Side-chain swaps in a minibinder against a Chloroflexota amidohydrolase

The target, an amidohydrolase from a Chloroflexota bacterium, is represented by this sequence, which may be one domain of it: MASELRRASTEVDAVTADHLLTHRRELHALPELSFKEFETSRYLVERLDALSPDRLEAGVAGTGIVADVKGARPGRAVLVRADIDGLPIQEAGELAFRSTHRGVMHACGHDVHMAIALEVARALAERRAELSGMVRFVFQPAEERAGGA

The starting design is a 78-residue minibinder: MKIFEKGKIYALSEANILLAINEAPASGTDFEGEEQVLMLVVPNPDDYDDPKKWHFRIVTKKEYEEELKKFKEEYENR

Modelled complex:
């Protein structure tokens, strides 16, 4: 009997929630079309660089980013992908964090994806001693390819 | 035996994130020979500003690509 079943937390902790909202709102304000995500890429690189990742490459396939966080113990690699592009949609309304880029909006939640990826990176980077294996973060301009991609 | 379960959806906490990554190799018997992807579970648009409703799970790269294909097909059919 697996009597020691891990009881995962059912709640996002307060610090994590604050980081997530901050990143999402900042990224929501600067949506950019595919392969023109220059401010988005800068935002991500600055936050990732602050974590002292084991690898940080910007300008991958244009505006993409690859970052690695390695743990102190061996293990497998896990991939985290987040698309970084916005859509050609004019945001309506007066939200304080509404898009500052005319005709462009994160209407498909890519800002949420990037926020989660950034927070995962921070959480793991701060706990490398307890991490087994490594995580590769790929922030990718939207690019559709069938097959071996 | 660890309690991390394939396919289970977890809230975004530091503890859950660490557990999921460390346990992925132990649950890898279901993922043999395939890369593992931390799949971001985004709620309905009404919940985009509510991190308590954001979750993740660990899937294989194959499963991840299948989910992306379904999403793209639904998006293109709107």
């Amino acid at each position: 009997m697996a009597s020691e079943l891990r009881r995962a937390s059912t709640e996002v902790d307060a610090v994590t929630a604050d980081h997530l909202l901050t990143h999402r709102r900042e990224l929501h304000a600067l949506p950019e079309l595919s392969f023109k995500e220059f401010e988005t890429s800068r935002y991500l690189v600055e936050r990732l660089d602050a974590l002292s990742p084991d690898r940080l490459e910007a300008g991958v396939a244009g505006t993409g980013i690859v970052a690695d966080v390695k743990g102190a113990r061996p293990g497998r690699a896990v991939l985290v992908r987040a698309d970084i592009d916005g859509l050609p949609i004019q945001e309506a309304g007066e939200l304080a964090f509404r898009s500052t880029h005319r005709g462009v909006m994160h209407a498909c939640g890519h800002d949420v994806h990037m926020a989660i990826a950034l927070e995962v990176a921070r959480a793991l980077a701060e706990r490398r001693a307890e991490l087994s294996g490594m995580v590769r973060f790929v922030f990718q301009p939207a690019e559709e390819r069938a097959g071996g991609a | 035996m660890k309690i991390f379960e394939k396919g289970k959806i977890y809230a975004l906490s530091e503890a859950n994130i660490l557990l999921a990554i460390n346990e992925a190799p132990a649950s890898g018997t279901d993922f043999e020979g395939e890369e593992q992807v931390l799949m971001l579970v985004v709620p309905n648009p009404d919940d985009y500003d509510d991190p308590k409703k954001w979750h993740f799970r660990i899937v294989t790269k194959k499963e991840y690509e299948e989910e992306l294909k379904k999403f793209k097909e639904e998006y293109e059919n709107r």

The site combines hydrophobic helical surfaces, around target L20, I116, V120 and L124, with a strand that includes target V78 to R81. The binder lays its first helix against target V120 to S132, pairs its first strand with target L79, and reaches target L20 to R25 with a loop. Every structure and binding effect here is a prediction, presumably a reasonable guess, and none has been measured. Each trial makes one or more swaps in the incumbent, the best design so far.

The first trial combines N16T, L18M and N22E in the binder's first helix. N16 hydrogen-bonds to the backbone of target S9, L18 rests on target E130 and L131, and N22 hydrogen-bonds to the backbone of target E130 and S132. The variant shows far poorer predicted binding and is dropped. It cannot be placed reliably on the target. Losing the asparagine hydrogen bonds is a plausible cause, but no swap can be singled out.

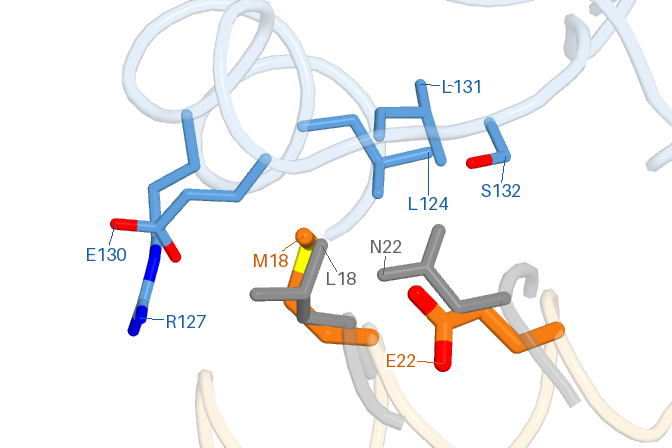
L18M and N22E near target E130, L131 and S132, with old side chains in gray, new ones in orange and target residues in blue. These views use one predicted model apiece and draw its polar contacts as dashes; the text counts only contacts that most of the models share.

Next, A15D replaces an alanine in the same helix that only grazes target R127. With A15D in place, the target is predicted to be engaged far worse than by the incumbent. No dependable arrangement of the complex emerges. Aspartate might have paired with the arginine, so the contacts offer little explanation; it may be crowded here, or weaken the helix.

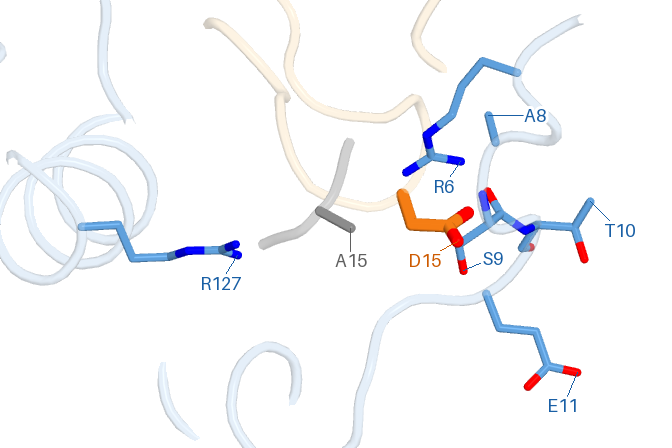
A15D, overlaid on the incumbent's pose, near target S9, E11 and R127.

D49W alters a binder loop residue that forms salt bridges with target R24 and R25. Upon this swap, the complex is expected to form far less readily. The binder's position becomes uncertain, probably because a bulky, neutral ring cannot replace a carboxylate beside these arginines.

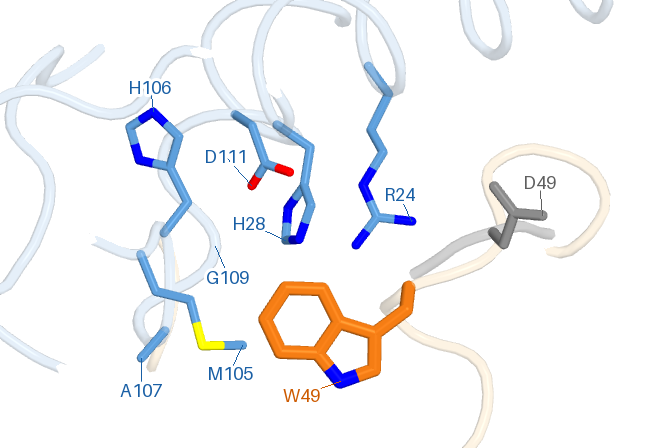
D49W near target R24, H28 and H106.

N22Y changes, on its own, the asparagine that bonds to the backbone of target E130 and S132. The prediction suggests that this variant binds far less strongly than the incumbent. It finds no convincing placement. Tyrosine can donate a hydrogen bond, but its hydroxyl presumably lies too far out to reach the same backbone atoms.

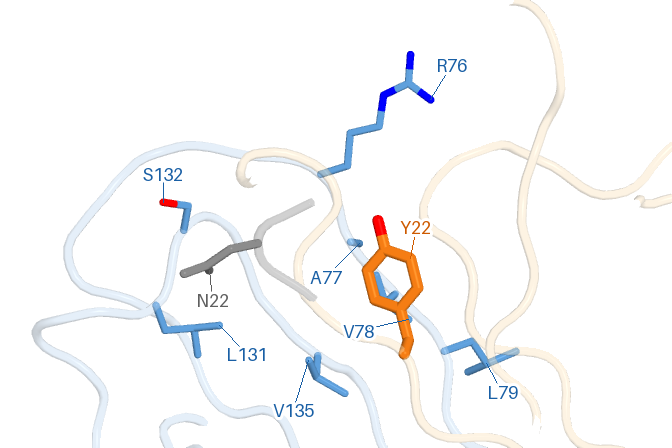
N22Y, overlaid on the incumbent's pose, near target V78, L131 and S132.

The following trial joins L12Y, I21R and W54F. Binder L12 lies on target L20 and I116, I21 nestles among target V78, L124, L131 and V135, and W54 covers target L20, R24, V112 and I116. With these swaps, predicted binding weakens, and the incumbent stays. Y12 adds contacts with target T16, E119 and V120, F54 loses target R24, and R21 leaves the hydrophobic pocket altogether. The binder shifts, and its E14 loses a salt bridge to target R122. A charge at so nonpolar a position as 21 is the likeliest culprit, though it is not tested alone.

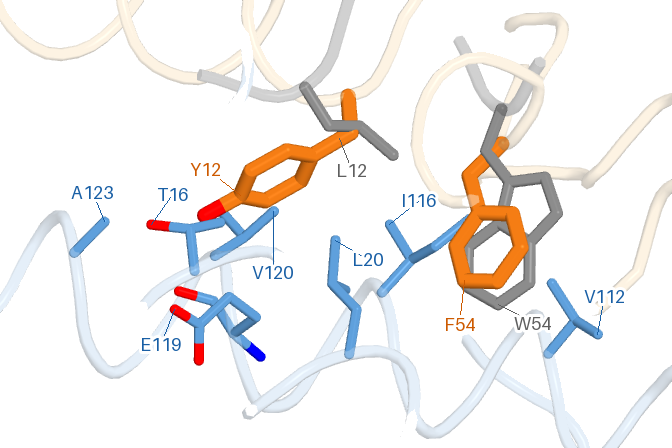
L12Y and W54F near target L20, V112, I116 and E119.

Q36Y falls in the binder's first strand, where Q36 makes a backbone-to-backbone hydrogen bond with target L79. Our calculations indicate that the swap favors complex formation, and the variant becomes the incumbent. Y36 keeps that bond and lays its ring against target R76 and V78, while binder F31 and Y48 gain contacts with target A77 and C108, respectively. The added packing beside the paired strands probably accounts for the gain.

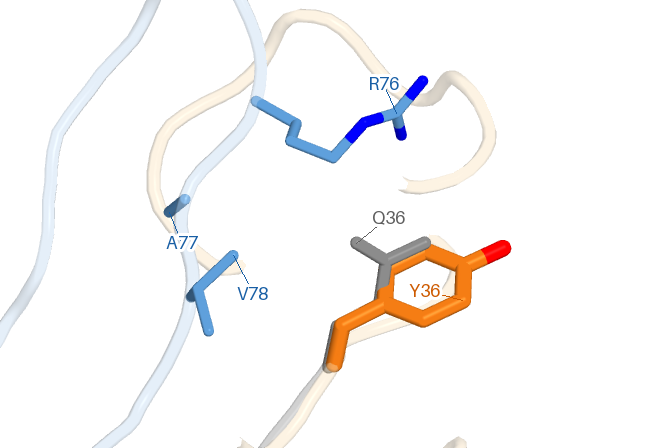
Q36Y beside target R76, A77 and V78.

N22D puts a carboxylate in place of the amide that bonds to the backbone of target E130 and S132. The variant shows far poorer predicted binding, and no trustworthy model of the complex results. Aspartate has nearly the shape of asparagine but cannot donate a hydrogen bond, which suggests that N22 serves as a donor to backbone carbonyls. Repulsion from target E130 may also contribute.

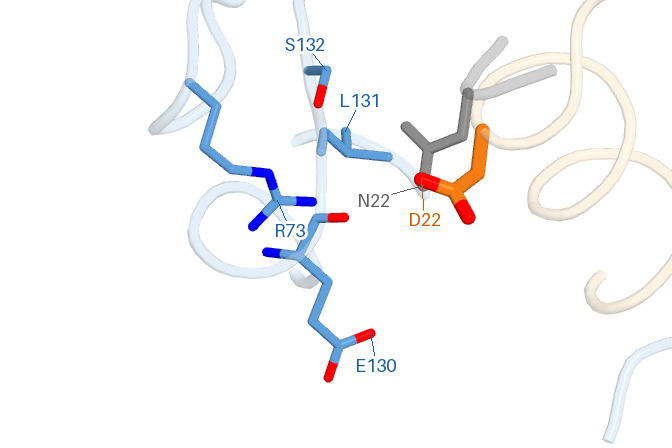
N22D near target E130, L131 and S132.

I17V trims a residue in the binder's first helix that sits on target V120 and L124. With I17V in place, modelled engagement of the target is far worse than by the incumbent. Valine touches the same residues, but the binder moves, losing the contact of its A11 with target E11 and drawing its second helix toward target R81 and C108. Isoleucine's extra carbon may be needed to seat the first helix.

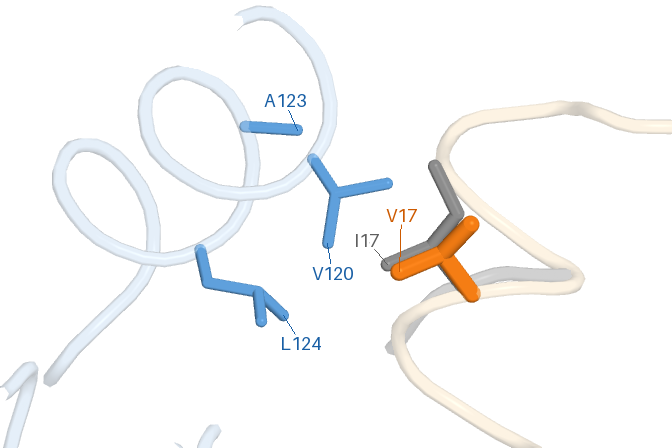
I17V against target V120, A123 and L124.

I3L exchanges isomers near the binder's N terminus, where I3 leans on target R6. Upon this swap, the complex is predicted to form about as readily, and I3 is retained. Leucine makes the same contact, so this peripheral position seems indifferent to branching.

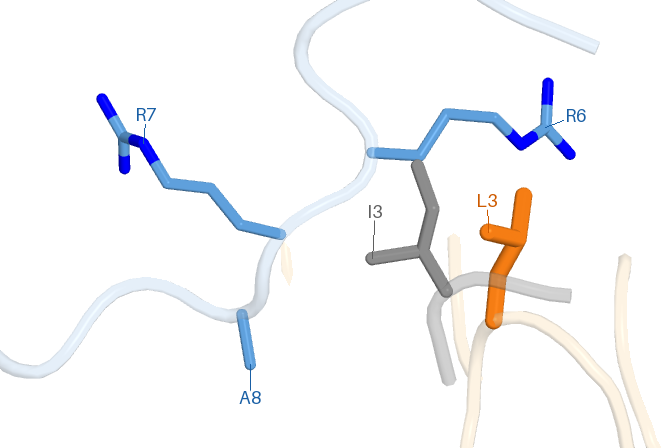
I3L beside target R6, R7 and A8.

N22S offers a small polar side chain to the backbone of target E130 and S132, where N22 is bonded. In the model, this variant appears to bind far less strongly than the incumbent, and its docking is uncertain. Serine is probably too short to bridge the gap. Taken with tyrosine and aspartate, it implies that both the reach and the donor group of asparagine matter.

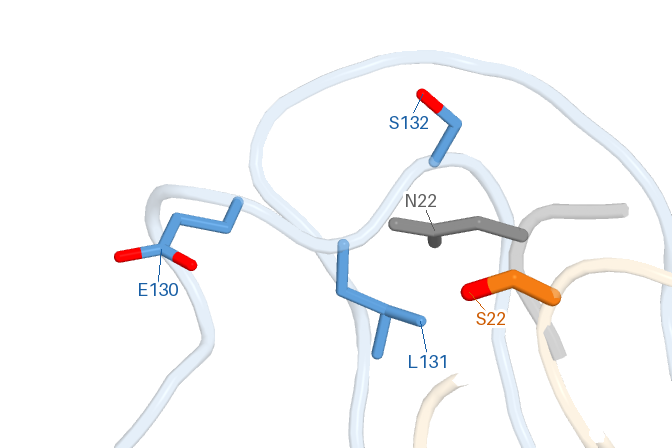
N22S near target E130, L131 and S132.

I21V, S27A and D30Q come together. Binder I21 occupies the pocket of target V78, L124, L131 and V135, whereas loop residues S27 and D30 have no lasting contact with the target. With these swaps, predicted binding holds roughly steady, and none is kept. V21 loses target V78 but retains the rest, and the new loop residues remain out of contact. The pocket appears to accept a smaller side chain that is still hydrophobic.

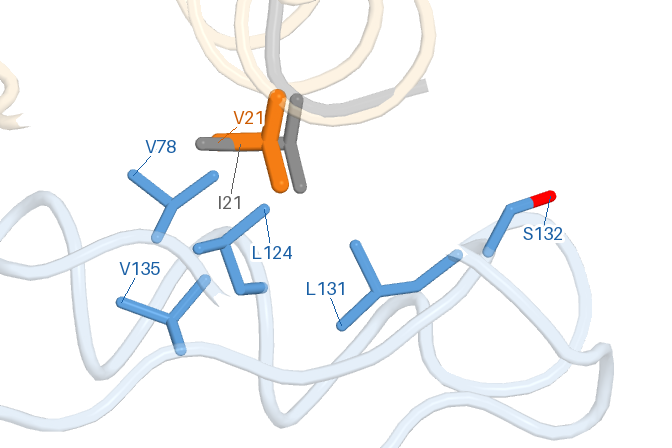
I21V among target V78, L124, L131 and V135.

W54F is now tried alone, replacing the tryptophan that covers target L20, R24, V112 and I116. Our calculations indicate that it is about neutral toward complex formation, so W54 stays. Phenylalanine gives up target R24 but keeps the hydrophobic partners, which seem to matter more. This also makes W54F an unlikely cause of the earlier loss alongside L12Y and I21R.

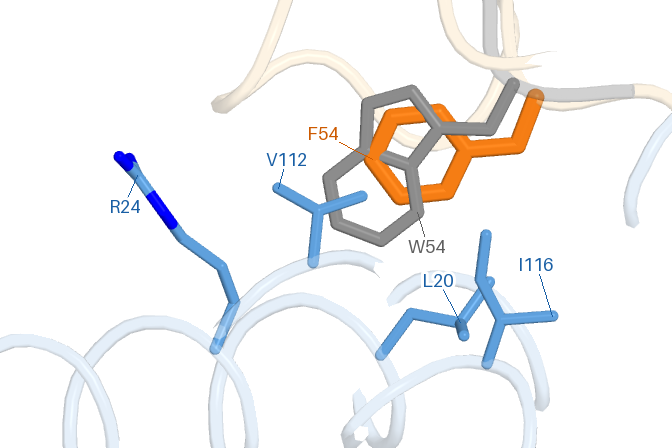
W54F against target L20, R24, V112 and I116.

L40I changes a residue of the binder's first strand that rests on target H113 and I116. The variant shows better predicted binding and takes over as incumbent. Isoleucine has the same partners, so the contacts do not explain the gain. Its beta-branched side chain may suit the strand better or fit more snugly.

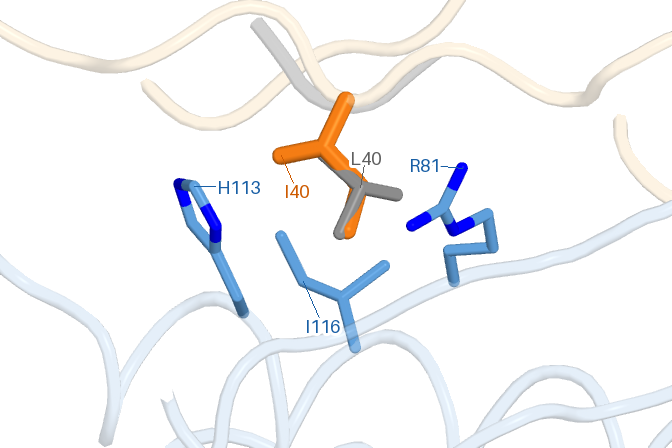
L40I near target R81, H113 and I116.

P25T, Y36T and Y48F follow as a group. In the incumbent, P25 ends the first helix without a persistent target contact, Y36 lies on target R76 and V78 and bonds to the backbone of target A77 and L79, and Y48 meets target C108, G109 and V112. With these swaps in place, the target is predicted to be engaged better, and all three are carried forward. T25 hydrogen-bonds to the backbone of target R76 and S132, and binder A26 and T29 also gain bonds to R76. T36 keeps only the bond to target L79, while F48 retains the tyrosine's contacts. Replacing proline frees a backbone NH and may let this stretch settle against the target, but the credit cannot be divided. The ring at position 36 is evidently dispensable in this setting.

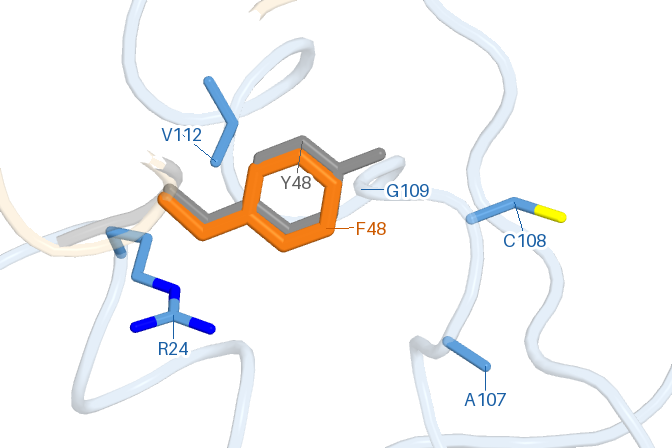
Y48F against target C108, G109 and V112.

The next combination is I17E, E32Y and I40M. Binder I17 sits on target V120, A123 and L124, E32 brushes target R76, and I40 meets target H113 and I116. Upon these swaps, the complex is expected to form far less readily, and they are discarded. The binder can no longer be positioned with confidence. Burying glutamate where even valine fares badly is a likely cause, although the other swaps may share the blame.

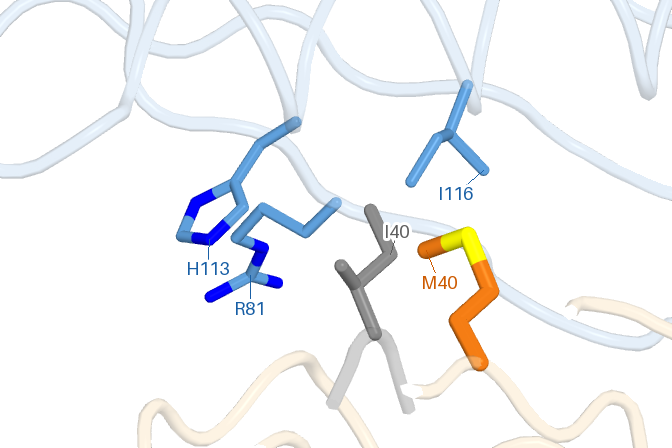
I40M near target R81, H113 and I116.

N16S, D49S and Y64W are then applied together. Binder N16 bonds to the backbone of target S9, D49 pairs with target R24 and R25, and Y64, in the second helix, just reaches target R81. The prediction suggests that this variant binds less strongly than the incumbent. S16 only skims target S9, S49 has a hydrogen bond to target R24 in place of the salt bridges, and W64 packs against target R81. The added packing apparently fails to offset the weaker polar anchors, though their separate effects are unknown.

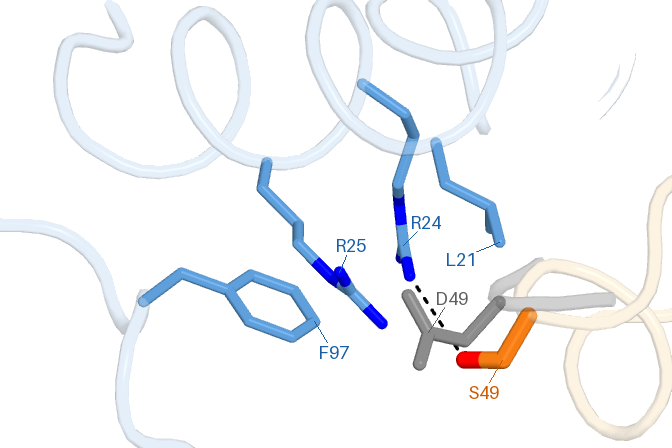
D49S near target L21, R24 and R25.

Another trial joins I3V, L12W and K72Y. Binder I3 touches target R6, L12 lies on target L20 and I116, and K72 in the second helix has no regular partner. With these swaps, predicted binding weakens greatly, and the incumbent stands. V3 loses its contact, and Y72 scarcely reaches the target. W12 spreads onto target V12 and V120 and bonds to the backbone of target D13, but binder A24 and A26 lose their hydrogen bonds to target R76. As perhaps with tyrosine, a large ring at position 12 may gain local contacts at the expense of the wider fit, though neither is tested alone.

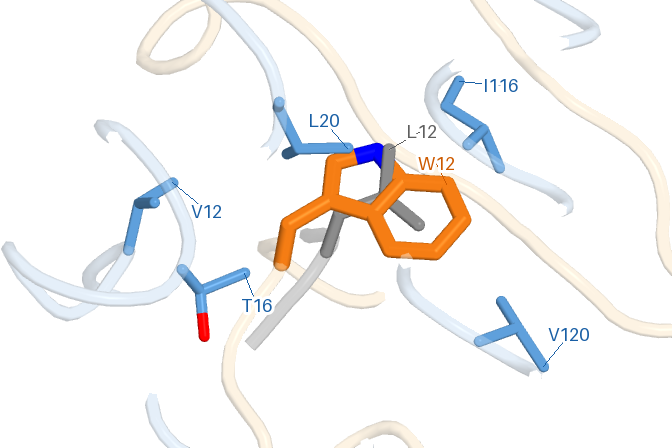
L12W among target V12, L20, I116 and V120.

The best design overall differs from the start by P25T, Q36T (by way of tyrosine), L40I and Y48F. It has a confidently modelled interface and is predicted to bind far better than the starting design. Its sequence is: MKIFEKGKIYALSEANILLAINEATASGTDFEGEETVLMIVVPNPDDFDDPKKWHFRIVTKKEYEEELKKFKEEYENR

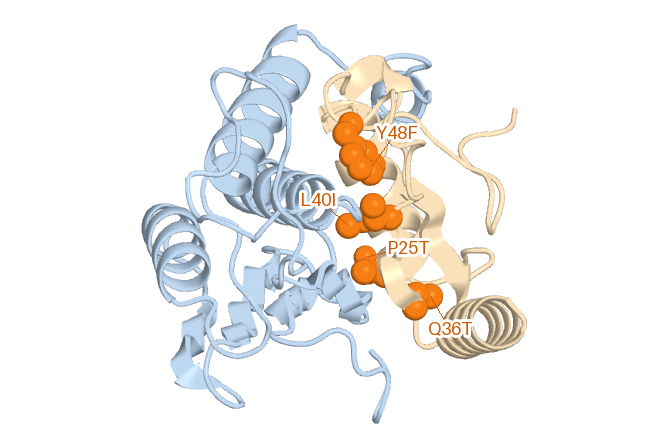
The final complex, with the target in pale blue, the binder in pale orange and side chains that differ from the start as orange spheres.

Against this target, the predictions favor a hydrophobic core held by precise polar anchors. Binder position 17 needs the bulk of isoleucine against target V120 and L124, and position 22 needs asparagine for the backbone of target E130 and S132. Aspartate is preferred at 49, facing target R24 and R25, and alanine over aspartate at 15. The binder's strand should stay paired with target L79, with isoleucine at 40 against target H113 and I116. Threonines at 25 and 36 with phenylalanine at 48 are favored as a set, accompanied by new hydrogen bonds to target R76 and S132. There is latitude for isoleucine or leucine at 3, isoleucine or valine at 21, and tryptophan or phenylalanine at 54. On the weaker evidence of combined swaps, the predictions also favor keeping N16 and avoiding large rings at 12 and charges at 17 or 21.